An arginine on one helix of an Actinomycetes acyl carrier protein meets acidic side chains from both chains of an antibody Fv. That protein is the target here, and the Fv is the binder. Every structure and every effect on binding described below is a computational prediction, not a measurement.

Target: MPTERVLVDEEILSRLLDIAYDVLGIECDPQGNFFEYGDSLAATQMCSLATNRHGWNITARDVFAWESFTLLAGAIERDEAEREALERKRET

Starting Fv: VH: QVQLVQSGAEVKKPGASVKVSCKASGYTFTDSLINWMRQAPGQGLEWMGWINPGTRVKTYADKFQGRVTFTLDTSISTAYMELSRLRSDDTAVYYCAREPLVTTPRPLNYWGQGTLVTVSS VL: DVVMTQSPLSLPVTLGQPASISCRSSQSLDDLNGNTNLHWYLQKPGQSPQLLIYLVSNRASGVPDRFSGSGSGTDFTLKISRVEAEDVGVYYCMQSNGFPDTFGQGTKLEIK

Backbone model:
């Protein structure tokens, strides 16, 4: 097993799980695969809510590619950190 | 700075296989998708599929399904594309490209330099 | 497959003059998130392609503001307000909405 798991911002993960609950009506396992619970229409609805509520421009392709809520939340966290680092570098 | 450095040109006979490498640097390898494209001489670009180094999830374009395999060595930040049962019309420059993370939907924002694969008898 | 059709395929332009490239898709590139998954790439002579415009109208980092993209649904346009010598190359539109991802045939921009 990998010895390094990405530490996930619990706020981002919580927001994703709230969206999933609103779309699917069930509490999903954070480590679970979204497509064990929903289909591609549901994933698209989740992404629409993610954009509307949080400004996350994720797609059903990203939900598929990152598999679990924990991994997807980690990807969002790292992307925001990279963007902030690049903006800081430009300003200095 | 972000770089994708590919392995050198290959000459192959029909029926053989080729494995092209793509070494990433300047970003966290497991945080972006790697896409593969090819471009036959004098022709346009053709998408072959992608792999997520962070999850190992992959997708192949239908045209290549059964002949192409994407693999990884995350310890050296390297992605591989292997194409089997080569034909002369597989002669092309093969590219890897980084697809950005979910919050910056800029598909294919950095490309490798390309790897020419020539298939001839 | 989503077919991407570019016009013109060859575009000779006088330095300093505007240029316009059209891209049409065989089906809508709008997704349910409100994104339109149409992107533009430039392949300069002897180089690999580079991202120019993503999601119709967003310039990639380092792309001059003389480049702009527009369009919706199935009809898209890339414009260069004042062509410079460094703009020579082949321009490709690309869609990532339908499977598989597909490119247009390319538009070769040359200085007359």
């Amino acid at each position: 097993m990998p010895t390094e798991r990405v530490l996930v911002d619990e706020e981002i993960l919580s927001r994703l799980l709230d969206i999933a609950y609103d779309v699917l009506g069930i509490e999903c396992d954070p480590q679970g695969n979204f497509f064990e619970y929903g289909d591609s229409l549901a994933a698209t609805q989740m992404c629409s809510l993610a954009t509307n509520r949080h400004g996350w421009n994720i797609t059903a392709r990203d939900v598929f590619a990152w598999e679990s809520f924990t991994l997807l939340a980690g990807a969002i966290e790292r992307d925001e950190a990279e963007r902030e680092a690049l903006e800081r570098k430009r300003e200095t | 700075q972000v770089q994708l450095v590919q392995s050198g040109a290959e000459v192959k006979k029909p029926g053989a296989s080729v494995k092209v490498s793509c070494k990433a640097s300047g970003y966290t390898f497991t945080d972006s998708l790697i896409n593969w494209m090819r471009q036959a001489p004098g022709q346009g670009l053709e998408w072959m599929g992608w792999i997520n180094p962070g999850t190992r999830v992959k997708t192949y374009a239908d045209k290549f399904q059964g002949r192409v395999t994407f693999t990884l060595d995350t310890s050296i930040s390297t992605a591989y594309m292997e194409l089997s049962r080569l034909r002369s019309d597989d002669t092309a420059v093969y590219y890897c490209a980084r697809e950005p993370l979910v919050t910056t939907p800029r598909p294919l924002n950095y490309w490798g330099q390309g790897t020419l694969v020539t298939v001839s008898s | 497959d989503v077919v991407m059709t570019q016009s013109p395929l060859s575009l000779p332009v006088t330095l300093g003059q505007p240029a316009s490239i059209s891209c049409r898709s065989s089906q809508s590139l709008d997704d349910l998130n409100g994104n339109t998954n149409l992107h533009w790439y430039l392949q300069k002579p002897g180089q690999s392609p580079q991202l120019l415009i993503y999601l119709v109208s967003n310039r990639a980092s380092g792309v001059p503001d003389r480049f702009s993209g527009s369009g919706s649904g199935t009809d898209f346009t890339l414009k260069i307000s004042r062509v410079e010598a460094e703009d020579v190359g082949v321009y490709y539109c690309m869609q990532s909405n339908g499977f598989p991802d597909t490119f247009g045939q390319g538009t070769k921009l040359e200085i007359k």

Numbering runs sequentially along each chain. The arginine is target Arg61, which forms salt bridges with heavy Glu99 and light Asp101. Nearby, heavy CDR2 covers target Phe64, Ala65 and Trp66, heavy CDR3 reaches target Ile76 and Asp79, and light CDR1 lies by target Thr44. Each trial modifies the best design so far, called the reference, and is compared with it.

## Trial 1: Heavy 57

Changing heavy valine 57 to lysine is predicted to weaken binding. The valine rests against target Phe64, Ala65 and Glu67. A long, charged side chain may suit this partly nonpolar patch less well, despite the glutamate, but the variant has no reliable modelled placement to check.

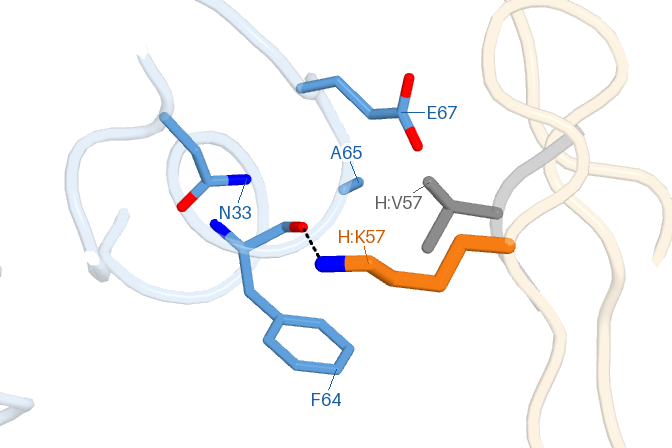
Heavy valine 57 (gray) to lysine (orange), with target residues including Phe64, Ala65 and Glu67 (blue). Dashes in these pictures mark polar contacts in a single prediction; only those that persist from model to model count as bonds in the text.

## Trial 2: Heavy 103

Changing heavy threonine 103 to lysine gives a large predicted gain. The threonine touches target Ile76 and hydrogen-bonds to Asp79. Lysine instead forms salt bridges with target Asp79 and Glu82, plus a backbone-to-backbone hydrogen bond with Asn57.

Heavy Val102 also gains a backbone hydrogen bond to target Asp62, while heavy Asn35 and Trp50 lose contacts with target Arg61. The benefit may therefore come from how the loop sits as well as from pairing opposite charges. This variant becomes the reference.

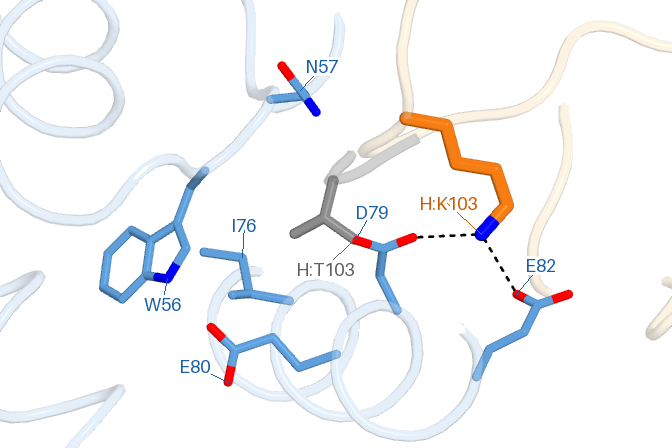
Heavy threonine 103 to lysine, with target Asn57, Ile76, Asp79 and Glu82.

## Trial 3: Heavy 55 and 99

With heavy threonine 55 changed to arginine and heavy glutamate 99 to tryptophan, computed binding goes down sharply. The threonine hydrogen-bonds to the backbone of target Ala65 and touches Trp66, while the glutamate pairs with target Arg61. The variant cannot be placed with confidence. Lost polar contacts and added bulk are plausible causes, but neither change is tested alone.

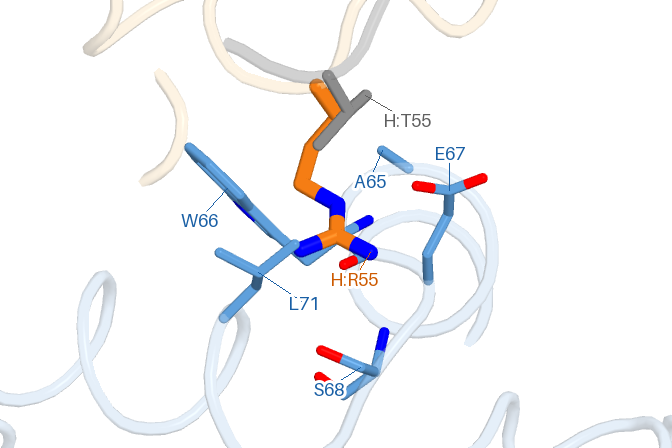
Heavy threonine 55 to arginine, laid onto the reference pose, with target Ala65, Trp66 and Glu67.

## Trial 4: Heavy 52

Changing heavy asparagine 52 to histidine is predicted to strengthen binding. A hydrogen bond to the backbone of target Ala65 gives way to packing against Ala65 and Trp66, and heavy Asp31 now touches that tryptophan too. The flat histidine ring may cover this surface better. It joins heavy Lys103 in the reference.

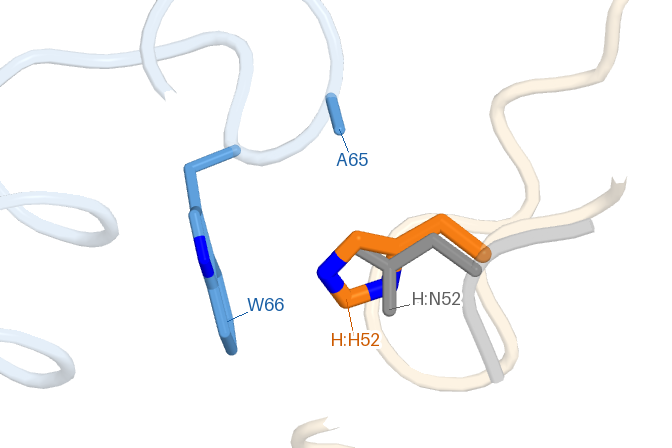
Heavy asparagine 52 to histidine, with target Ala65 and Trp66.

## Trial 5: Heavy 52 and 103

Changing heavy histidine 52 to glutamine and heavy lysine 103 to glycine is predicted to be tolerated, leaving binding about the same. Glutamine touches target Ala65 but not Trp66. Glycine loses the salt bridges yet keeps the backbone bond to target Asn57, and heavy Leu101 gains contact with target Ala65. This suggests that the lysine's charge is dispensable in this combination, although one change could mask the other. The reference stays.

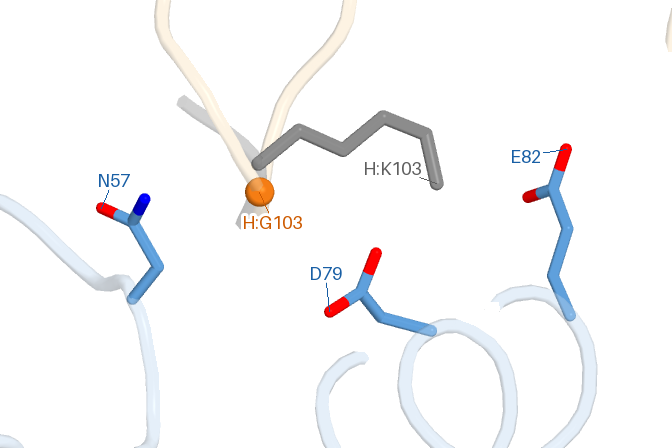
Heavy lysine 103 to glycine, with target Asn57, Asp79 and Glu82.

## Trial 6: Heavy 30 and light 101

Changing heavy threonine 30 to isoleucine and light aspartate 101 to isoleucine makes the Fv much less likely to bind, by the model. The threonine only grazes target Trp66, whereas the aspartate forms a salt bridge with target Arg61. Removing that charge is the likelier cause, but the changes come together and yield no dependable structure of the complex.

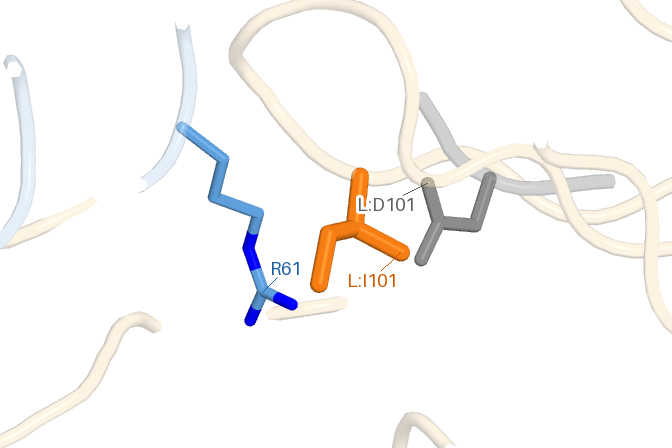
Light aspartate 101 to isoleucine, with target Arg61.

## Trial 7: Light 33

Changing light asparagine 33 to tyrosine brings a predicted loss. Asparagine touches target Cys47 and hydrogen-bonds to the backbones of Ser48 and Ile58. Tyrosine lies against target Thr44, Cys47 and Thr59 and bonds to the backbone of Ala60 instead. The small amide may simply fit this stretch of backbone better than the large ring.

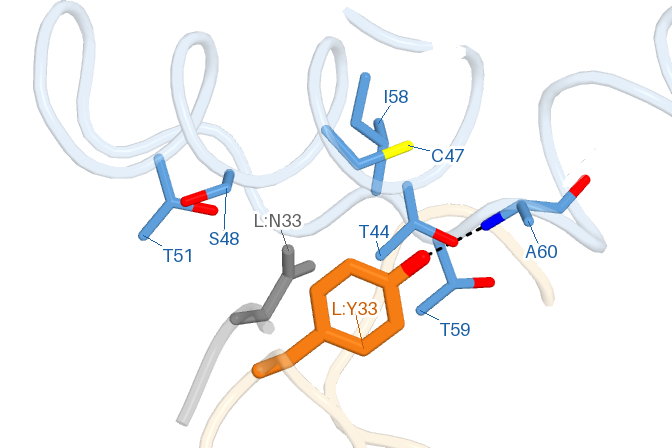
Light asparagine 33 to tyrosine, with target Thr44, Cys47, Ser48, Ile58, Thr59 and Ala60.

## Trial 8: Heavy 101 and light 32

Changing heavy leucine 101 to alanine and light leucine 32 to asparagine is predicted to be very damaging. Alanine keeps contact with target Trp66 but loses Asp62. Asparagine keeps target Thr44, adding a hydrogen bond to its backbone, but loses Gln45. Light Asn33 also leaves target Cys47.

Heavy Trp50 gains contact with target Arg61, and heavy Arg106 a salt bridge with target Asp62. Reduced nonpolar packing at one or both changed positions may outweigh these additions.

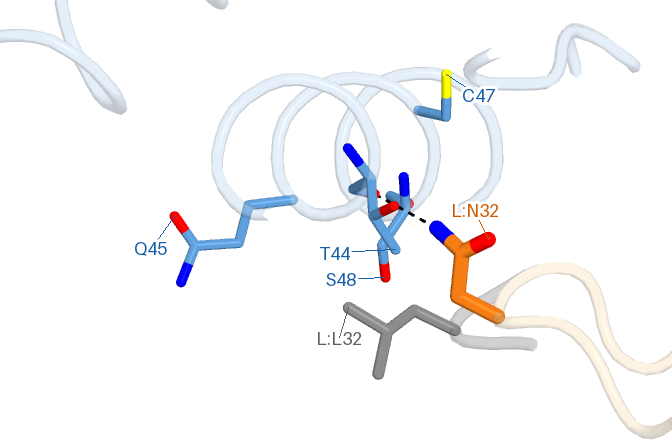
Light leucine 32 to asparagine, with target Thr44, Gln45, Cys47 and Ser48.

## Trial 9: Heavy 102

When heavy valine 102 changes to methionine, computed binding drops steeply. Both residues sit among target Ile58, Asp62, Ala75, Ile76 and Asp79, and both make the backbone hydrogen bond to Asp62. The contacts therefore do not explain the result. Possibly the space fits a short, branched side chain better than a long, flexible one.

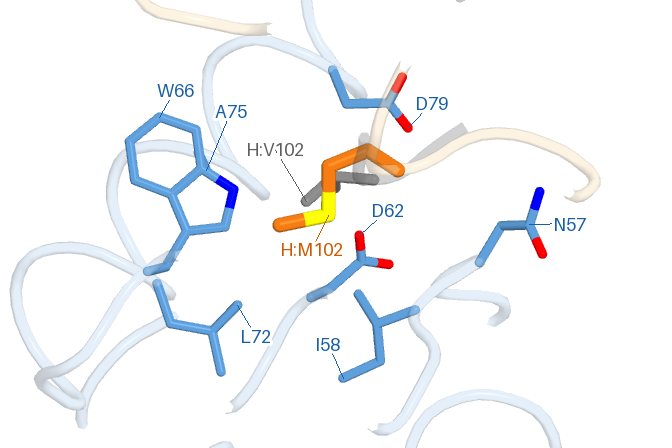
Heavy valine 102 to methionine, with target Ile58, Asp62, Ala75 and Asp79.

## Trial 10: Heavy 33

Changing heavy leucine 33 to methionine produces a large predicted loss. Either side chain lies against target Arg61, and the only contact lost is between heavy Asp31 and target Trp66. That hardly explains so large an effect, and it shows that a conservative change need not be a neutral one.

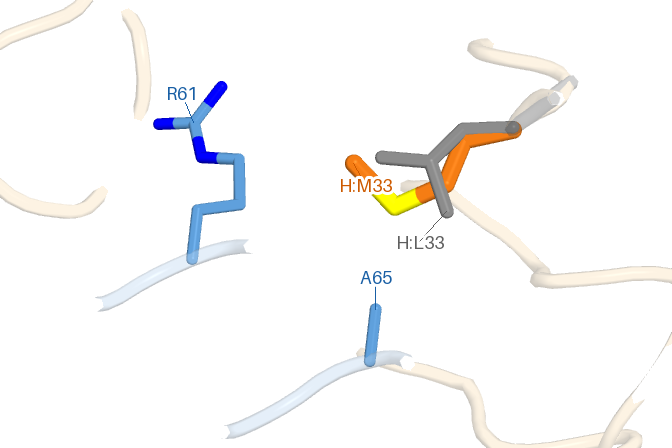
Heavy leucine 33 to methionine, with target Arg61 and Ala65.

## Trial 11: Heavy 103 and light 32

Changing heavy lysine 103 to serine and light leucine 32 to asparagine is predicted to weaken binding. Serine only brushes target Asn57 and Asp79, losing the salt bridges and also the backbone bond that glycine keeps in trial 5. Asparagine touches target Thr44 but no longer Gln45. Either change could be responsible.

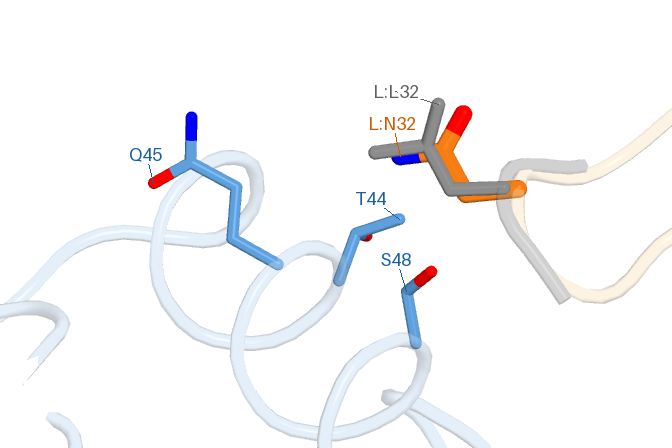
Light leucine 32 to asparagine, with target Thr44, Gln45 and Ser48.

## Trial 12: Heavy 102

With heavy valine 102 changed to histidine, the Fv is far less likely to bind, by the model. No trustworthy pose emerges, so the new contacts are unknown. Taken with the methionine result, this suggests that the space by target Ile58, Ala75 and Ile76 prefers a compact, nonpolar residue.

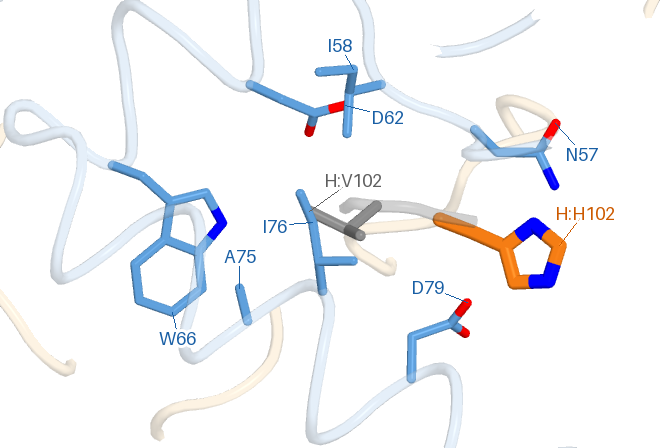
Heavy valine 102 to histidine, laid onto the reference pose, with target Ile58, Asp62, Ala75 and Ile76.

## Trial 13: Heavy 101 and light 32

Changing heavy leucine 101 to methionine and light leucine 32 to threonine sends computed binding down. Methionine adds target Arg61 and Ala65 to the leucine's contacts, while threonine keeps target Thr44 and loses Gln45. Heavy Asp31 parts from target Trp66, and light Asn33 from target Cys47. Every replacement of light Leu32 so far accompanies a predicted loss, but always alongside another change.

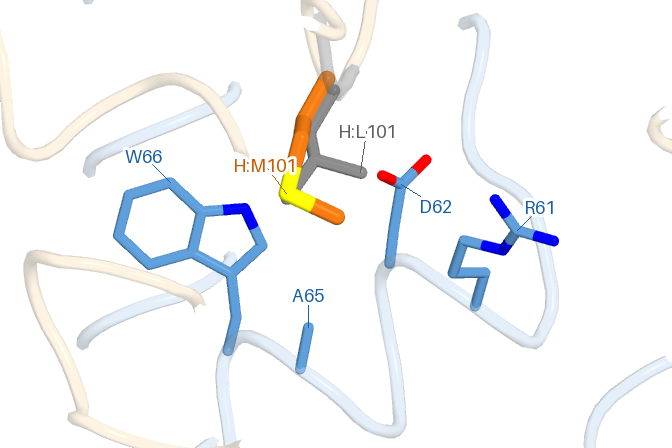
Heavy leucine 101 to methionine, with target Arg61, Asp62, Ala65 and Trp66.

## Trial 14: Heavy 55

Changing heavy threonine 55 to valine is predicted to be damaging. Valine has nearly the same shape, with a methyl in place of the hydroxyl. It touches target Trp66 and Glu67 but loses the hydrogen bond to the backbone of Ala65. That bond is the probable cause, although heavy Asp31 also loses contact with target Trp66.

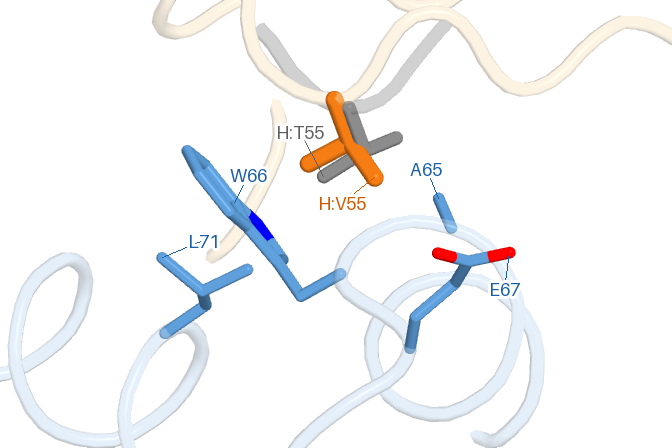
Heavy threonine 55 to valine, with target Ala65, Trp66 and Glu67.

## Trial 15: Heavy 107 and light 37

Changing heavy proline 107 to glycine and light asparagine 37 to phenylalanine is predicted to be advantageous. Neither original residue touches the target consistently, nor does the glycine, but phenylalanine settles against target Thr59. Heavy Leu101 reaches target Ala65, and heavy Arg106 gains a salt bridge with target Asp62 and a hydrogen bond to the backbone of Asn57.

In exchange, heavy Lys103 loses its bridge to target Asp79, and light Asn33 its contacts with target Cys47 and Ile58. The ring may add useful packing and the glycine may let the loop shift, but their contributions cannot be separated. Both enter the reference.

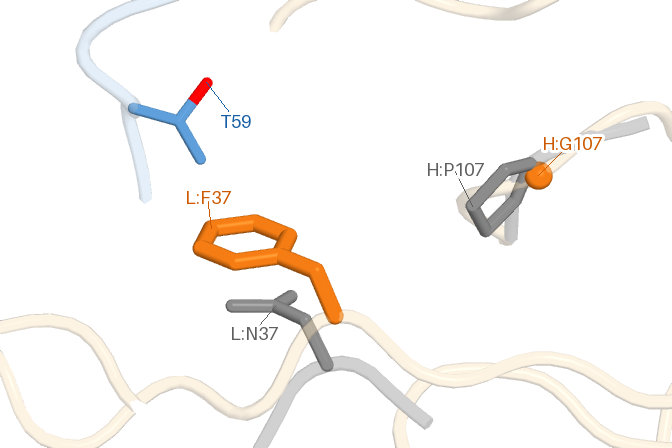
Light asparagine 37 to phenylalanine and heavy proline 107 to glycine, with target Thr59.

## What the predictions favor

The best design carries heavy His52, Lys103 and Gly107 with light Phe37. It shows a large predicted gain over the start, and its interface is modelled with confidence.

Final Fv: VH: QVQLVQSGAEVKKPGASVKVSCKASGYTFTDSLINWMRQAPGQGLEWMGWIHPGTRVKTYADKFQGRVTFTLDTSISTAYMELSRLRSDDTAVYYCAREPLVKTPRGLNYWGQGTLVTVSS VL: DVVMTQSPLSLPVTLGQPASISCRSSQSLDDLNGNTFLHWYLQKPGQSPQLLIYLVSNRASGVPDRFSGSGSGTDFTLKISRVEAEDVGVYYCMQSNGFPDTFGQGTKLEIK

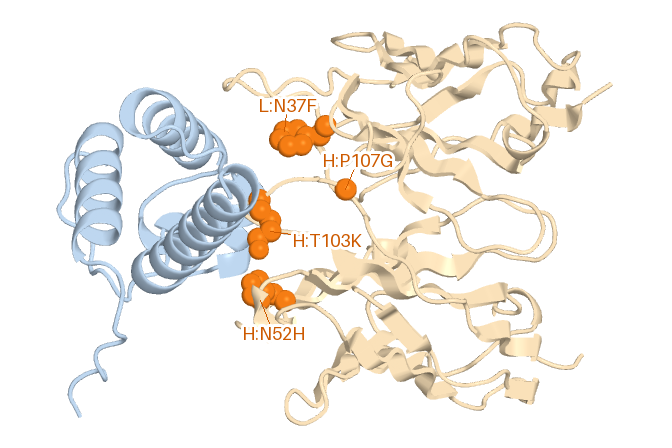
The final complex, with the target pale blue, the binder pale orange and side chains that differ from the start as orange spheres.

The predictions favor surrounding target Arg61 with leucine at heavy 33 and acids at heavy 99 and light 101, though the acids are tested only in paired changes. They favor a compact valine at heavy 102, and histidine at heavy 52 with a threonine hydroxyl at heavy 55 against target Ala65 and Trp66. Lysine at heavy 103 suits the acidic patch around target Glu82, although glycine is tolerated in one pairing.

On the light chain, they favor asparagine at 33 and, less certainly, leucine at 32. Light Phe37 is supported together with heavy Gly107, and heavy Leu101 appears worth keeping. They argue against lysine at heavy 57, methionine at heavy 33, tyrosine at light 33, larger side chains at heavy 102, and removing the acidic partners of target Arg61.